The target is a plasmid stabilization protein from an unclassified Stenotrophomonas: MTVTWKPTALEDRHRLLEAALLLAIAKPDPHLFAAAVARDESFQAEGAGLDGVATFKRGPEPGSYVYTTQDGHFVLLYSRDSGQVEIERVYPARSNWKSTV

The starting design is a 76-residue minibinder: SYYYKKIEELFEVFQEYAETGDEELREEFEELAEELLEELEEAEESDDEDSIEARMAARMVEKLVEFWESYVEENS

Folding the sequences together gives this model.
């Protein structure tokens, strides 16, 4: 099974990194950006593991699934089809992401 | 993640320069930033997934470089 990231999901990850960069500049505190980079590496690693998941939490639409990151702070919205996992969005877990899907 | 690690490194060099005033670190920042922007420009011209990440990373490098230039002007 192959795991890929849709452009929309990559844009979500970028938006989180850019916000962290701007905050790190404004403080300034480079450690805030370093933490966001480490978090993004966790997104990549946890997303890559979705092809090995035996159980799936259903998302708001047919064929859509939800994974809550291990730290509990983010949700990966993904689809599964014919041995492919495609990660579509990354949302903060405490956002109204269900209303925007 | 390679590009974002390079940006992290660049920002750390900035911080060390701001703390020490060491002109070798100023030269290092400017060299690393130039090299990274050239690498990103090449990646942006490709037709693969790398070009998307490269474009996004390039915007972030530009913001960090803009901050750097303001800092250097204000503190020199």
């Amino acid at each position: 099974m192959t795991v890929t990231w849709k452009p929309t999901a990559l844009e979500d990850r970028h938006r989180l990194l850019e916000a962290a960069l701007l905050l790190a500049i404004a403080k300034p505190d480079p450690h805030l950006f370093a933490a966001a980079v480490a978090r993004d590496e966790s997104f990549q690693a946890e997303g890559a593991g979705l092809d090995g998941v035996a159980t799936f939490k259903r998302g708001p639409e047919p064929g859509s699934y939800v994974y809550t990151t291990q730290d509990g702070h983010f949700v990966l919205l993904y689809s599964r089809d014919s041995g492919q996992v495609e990660i579509e969005r990354v949302y903060p877990a405490r956002s109204n992401w269900k209303s925007t899907v | 993640s390679y590009y974002y690690k390079k940006i992290e490194e660049l920002f750390e060099v900035f911080q060390e320069y701001a703390e020490t005033g060491d002109e070798e670190l100023r030269e290092e920042f400017e060299e690393l930033a130039e090299e990274l922007l050239e690498e990103l420009e090449e990646a942006e011209e490709s037709d693969d997934e790398d070009s998307i990440e490269a474009r996004m990373a390039a915007r972030m490098v530009e913001k960090l470089v803009e901050f750097w230039e303001s800092y250097v002007e204000e503190n020199s």

The site is mostly helical. Binder helix 1 lies along a nonpolar patch that includes the target's L17, L21, I25, P30, F33 and V37. Helix 3 shares this patch and extends over the target's more polar H14 and E18. All structures and binding effects here are computed, not measured. Each variant is built on and compared with the working design, the best one so far.

Variant 1. E53->H is predicted to impair recognition of the target. True?

Result: Not true; predicted recognition stays steady. On helix 3, the binder's E53 has no stable partner, whereas histidine rests against the target's H14 and hydrogen-bonds to it. The added contact brings no clear benefit in this design.

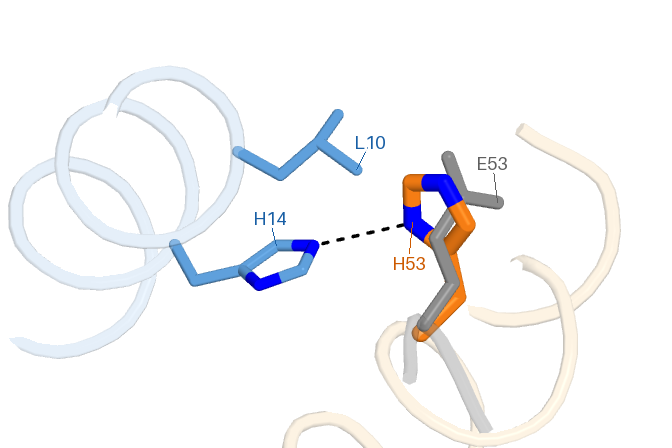
E53->H beside target L10 and H14, with the old side chain gray, the new one orange and target residues blue. Throughout, dashed lines are the polar contacts of just the one model drawn; the text counts only contacts that most of the models share.

Variant 2. Which direction does predicted binding move with I52->L/R59->L/F67->N?

Result: Nowhere; it stays flat. Along helix 3, L52 keeps the contact with target P7 and adds L10, L59 gives up the salt bridge to target E18, and N67 still meets target I25. These effects may be small or may cancel.

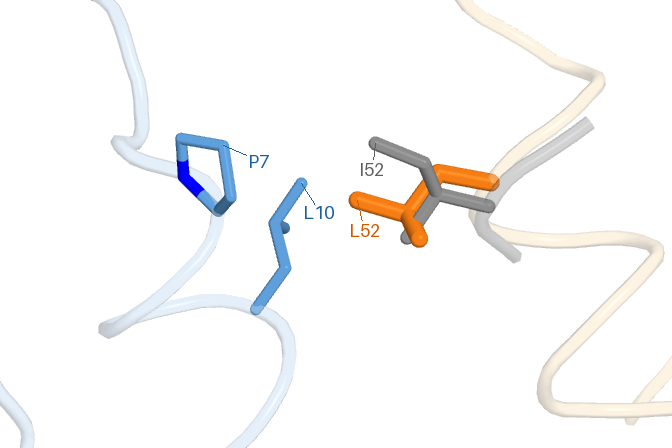
I52->L near target P7 and L10.

Variant 3. Does I52->D compromise modelled binding?

Result: No, it is intact. Isoleucine lies against target P7, while aspartate only grazes target H14. Tolerance of a charge suggests that this nonpolar contact contributes little.

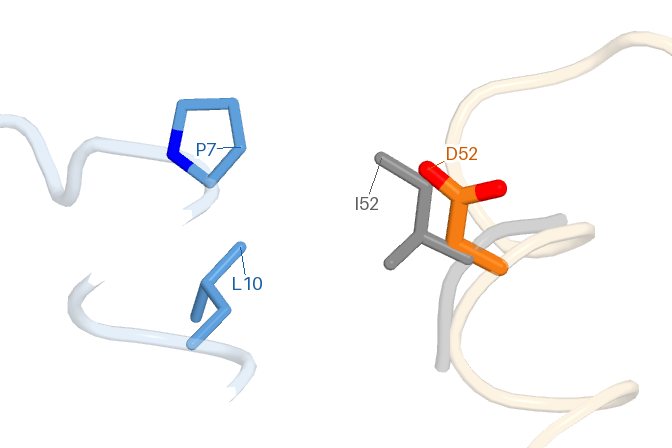
I52->D with target P7 and L10.

Variant 4. Is M56->F/M60->L/L64->Q expected to make the binder stick better?

Result: No, predicted binding stays roughly where it was. On helix 3, F56 leaves target L10 and gains R15 and E18. L60 keeps target L21 but trades H14, L17 and F33 for E18 and L22, and Q64 settles against target I25. The binder shifts into an apparently equivalent fit.

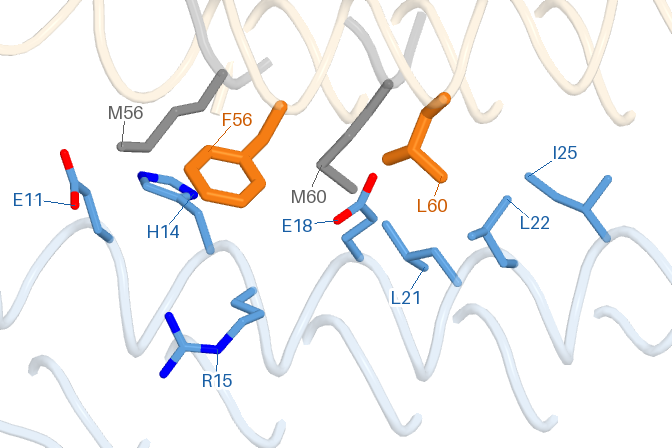
M60->L and M56->F among target H14, R15, E18, L21 and L22.

Variant 5. Y4->T would impair computed recognition of the target. True?

Result: Not true; computed recognition holds steady. On helix 1, tyrosine covers target L17 and V37, which the smaller threonine merely brushes. The tyrosine therefore seems dispensable.

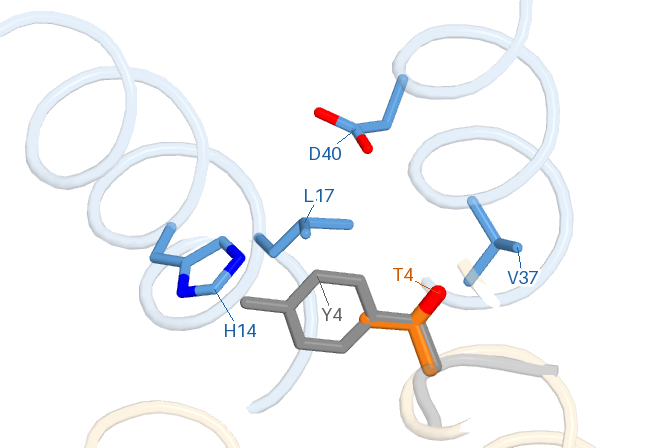
Y4->T facing target H14, L17, V37 and D40.

Variant 6. Which way does modelled binding move with L64->F?

Result: It stays flat. The binder's leucine hardly reaches target I25, and the larger phenylalanine closes the gap. Fuller contact here is evidently not enough to help.

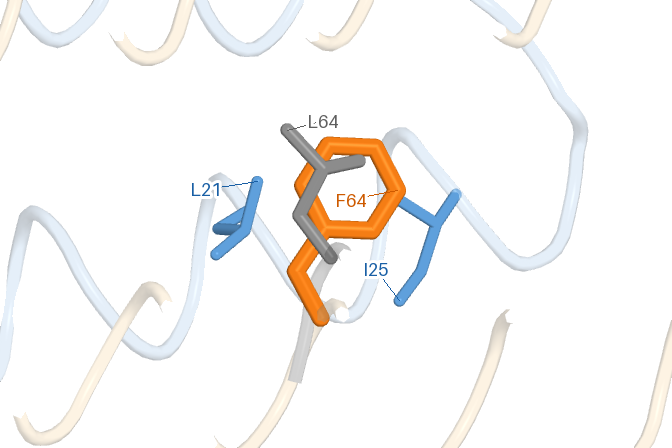
L64->F beside target L21 and I25.

Variant 7. Does Y4->R compromise predicted binding?

Result: Yes, predicted binding is compromised. Arginine retains the contacts with target L17 and V37 and adds a salt bridge to D40, while binder M56 and M60 lose target E11 and H14, respectively. Placing a charge against nonpolar residues may cost more than the salt bridge returns.

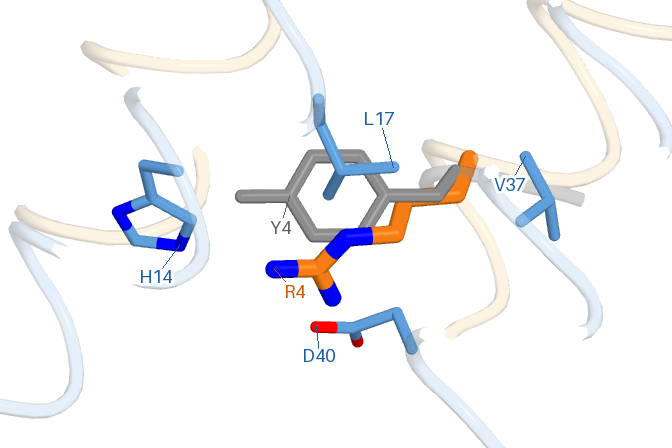
Y4->R among target H14, L17, V37 and D40.

Variant 8. Is the binder predicted to stick better with E53->D?

Result: No, expected binding is about the same. Unlike glutamate, the shorter aspartate hydrogen-bonds to target H14, and binder Y4 now does too. Binder M60 moves from target H14 to E18, so contacts rearrange without a net gain.

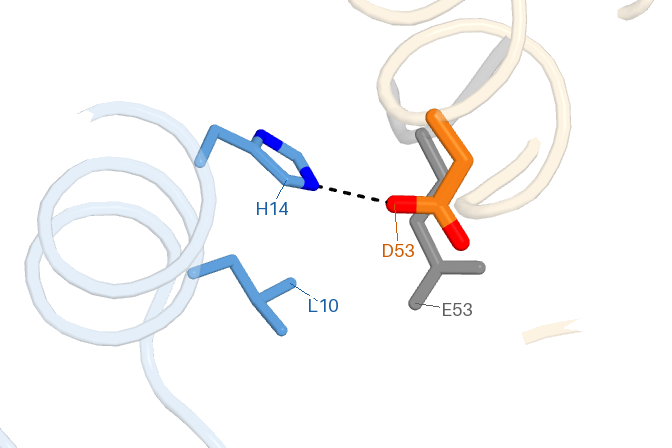
E53->D near target L10 and H14.

Variant 9. I52->M is expected to impair recognition of the target. True?

Result: Not true; predicted recognition is unchanged. The side chain exchanges target P7 for L10, one nonpolar partner for another. Together with the leucine and aspartate variants, this suggests that binder position 52 is permissive.

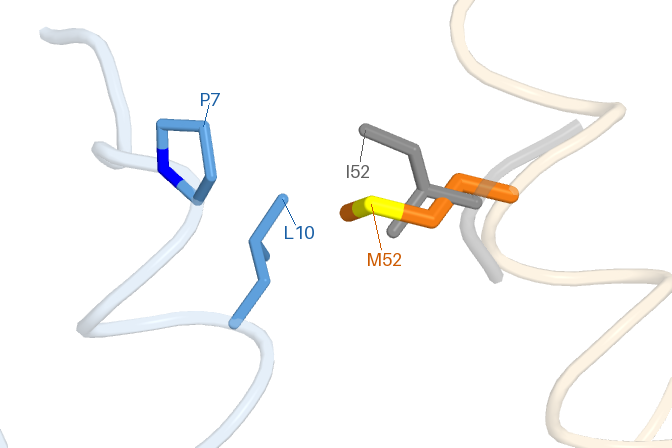
I52->M alongside target P7 and L10.

Variant 10. Which direction does computed binding take with F67->Y?

Result: Neither; it stays level. Both rings sit against target I25, and the added hydroxyl finds no partner on the target.

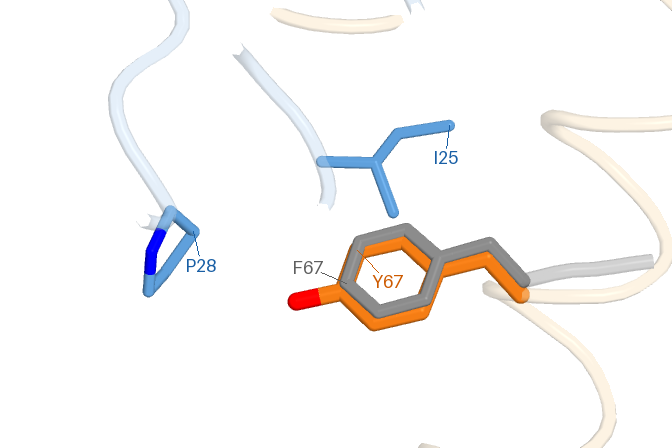
F67->Y near target I25 and P28.

Variant 11. Does K63->Y/L64->Y/F67->L compromise modelled binding?

Result: Yes, severely. Beforehand, binder K63 contacts target E18, while L64 skims and F67 presses against target I25. The variant cannot be placed reliably on the target, so no new contacts explain the loss. Two adjacent tyrosines might crowd helix 3, but no single mutation can be blamed. The starting sequence remains the working design.

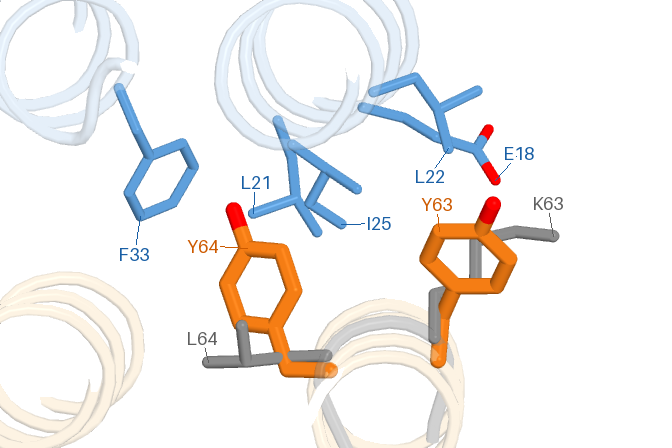
K63->Y and L64->Y laid onto the earlier design's pose, near target E18, L21, L22, I25 and F33.

Variant 12. Is Y4->F expected to make the binder stick better?

Result: Yes, it improves predicted binding. Without its hydroxyl, the ring contacts target H14 and L17 instead of L17 and V37, and binder M56 and M60 both gain target E18. Since threonine is neutral and arginine harmful, a plausible inference is that this spot rewards a large, wholly nonpolar side chain. F4 enters the working design.

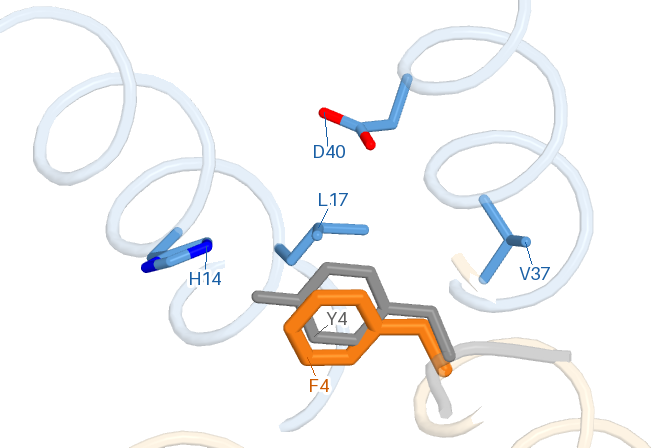
Y4->F beside target H14, L17, V37 and D40.

Variant 13. E8->N/F11->Y/M60->L would impair modelled recognition of the target. True?

Result: True, modelled recognition is impaired. On helix 1, N8 keeps target F33 and A34, while Y11 hydrogen-bonds to the backbone of target A24 and D29 but loses L21. On helix 3, L60 gains target H14 but lets go of L21 and F33, and the binder shifts. Poorer coverage of the nonpolar patch may outweigh the new hydrogen bonds.

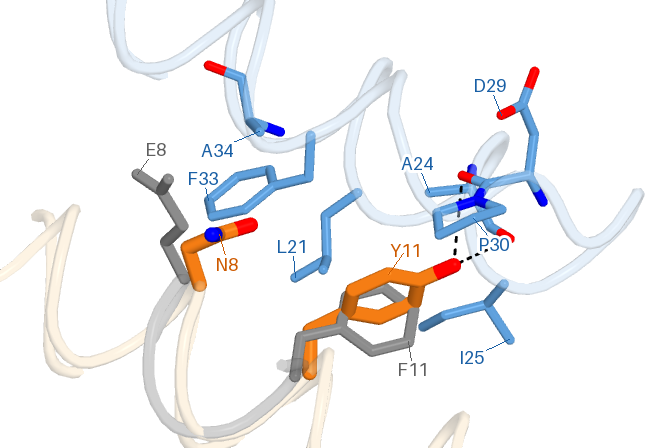
F11->Y and E8->N with target L21, A24, D29, F33 and A34.

Variant 14. Which direction does predicted binding move with E53->H on the current working design?

Result: Upward. Binder E53 now already touches target H14; histidine keeps that contact and adds a hydrogen bond. Binder I52 gains target L10, although K5 loses its salt bridge to target E41. The same mutation is neutral in variant 1, so its benefit appears to depend on F4, perhaps because both rings meet target H14. H53 is carried forward.

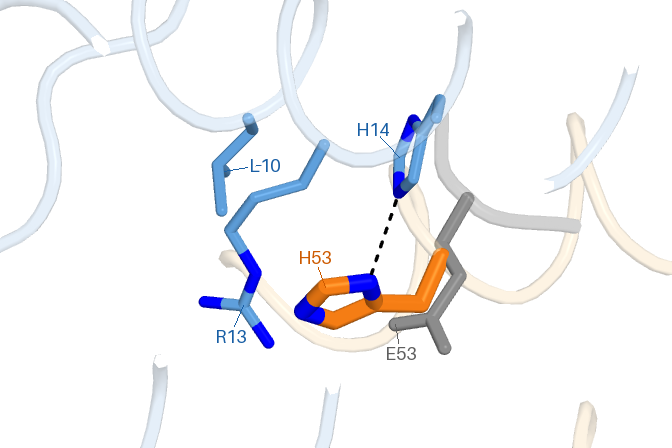
E53->H among target L10, R13 and H14.

Variant 15. Does E8->N/F11->Y/Q15->Y compromise computed binding?

Result: It doesn't; computed binding strengthens. Binder N8 retains target F33 and A34. Y11 keeps target L21, A24, I25 and P30 and adds a hydrogen bond to the A24 backbone. Y15 reaches target P28 as well as P30, and aromatic rings generally stack well on proline. Binder K5 also regains its salt bridge. Variant 13 shares two of these mutations but differs at positions 53 and 60 too, so Y15 cannot take sole credit. All three join the working design.

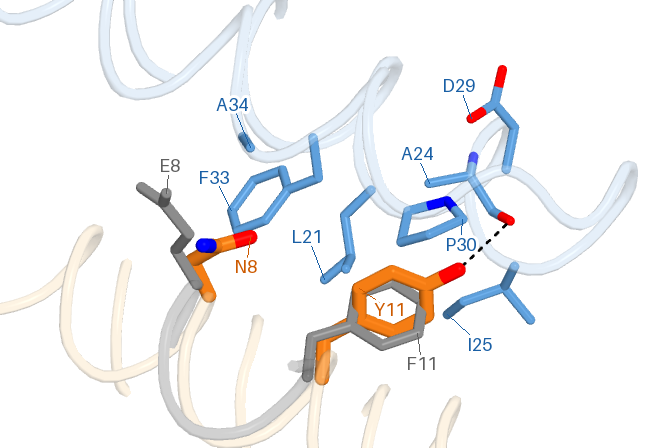
F11->Y and E8->N facing target L21, A24, I25, P30, F33 and A34.

Variant 16. Is the binder predicted to stick better with M56->F?

Result: No, modelled binding stays roughly where it was. Methionine lies against target H14 and E18, and phenylalanine against E11 and H14. A ring seems to offer no advantage on this polar stretch, and binder M56 stays.

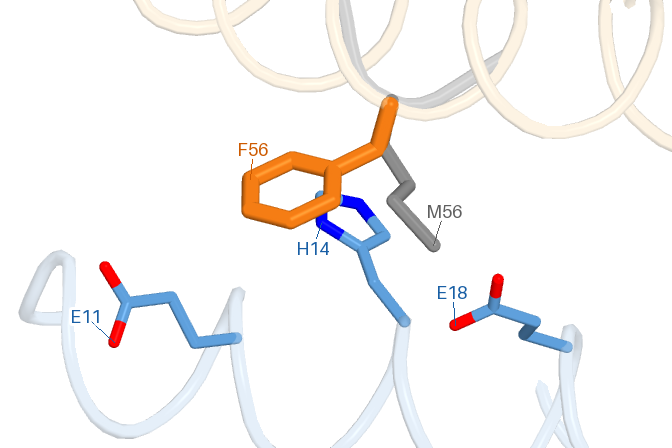
M56->F beside target E11, H14 and E18.

The best design is variant 15, which carries Y4->F/E8->N/F11->Y/Q15->Y/E53->H. Its interface is confidently modelled, and it is predicted to bind far better than the start. Its sequence is: SYYFKKINELYEVFYEYAETGDEELREEFEELAEELLEELEEAEESDDEDSIHARMAARMVEKLVEFWESYVEENS

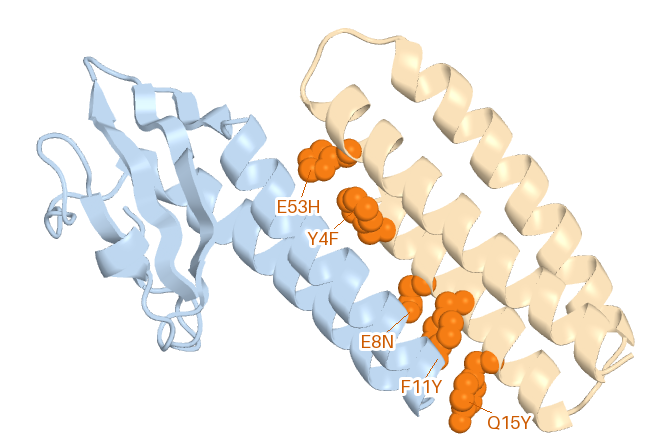
The whole final complex, with the target pale blue, the binder pale orange and side chains that differ from the start as orange spheres.

Against this target, the predictions favor an aromatic face on binder helix 1: phenylalanine at position 4 against target H14, L17 and V37, and tyrosines at 11 and 15 over the target stretch from L21 to P30. The tyrosines are supported only as a set with N8. On helix 3, they favor histidine at 53 bonded to target H14, provided F4 is present. The best design also retains M60 across target L17, L21 and F33, with K5 and K63 pairing with target E41 and E18, although none of these three is tested alone.

Binder positions 52, 56, 64 and 67 accept the single substitutions tried without a predicted gain. The predictions argue against arginine at position 4, the K63->Y/L64->Y/F67->L combination, and E8->N/F11->Y/M60->L as a set. New hydrogen bonds and salt bridges are no guarantee of improvement, and seem most useful when the binder keeps the target's nonpolar patch covered.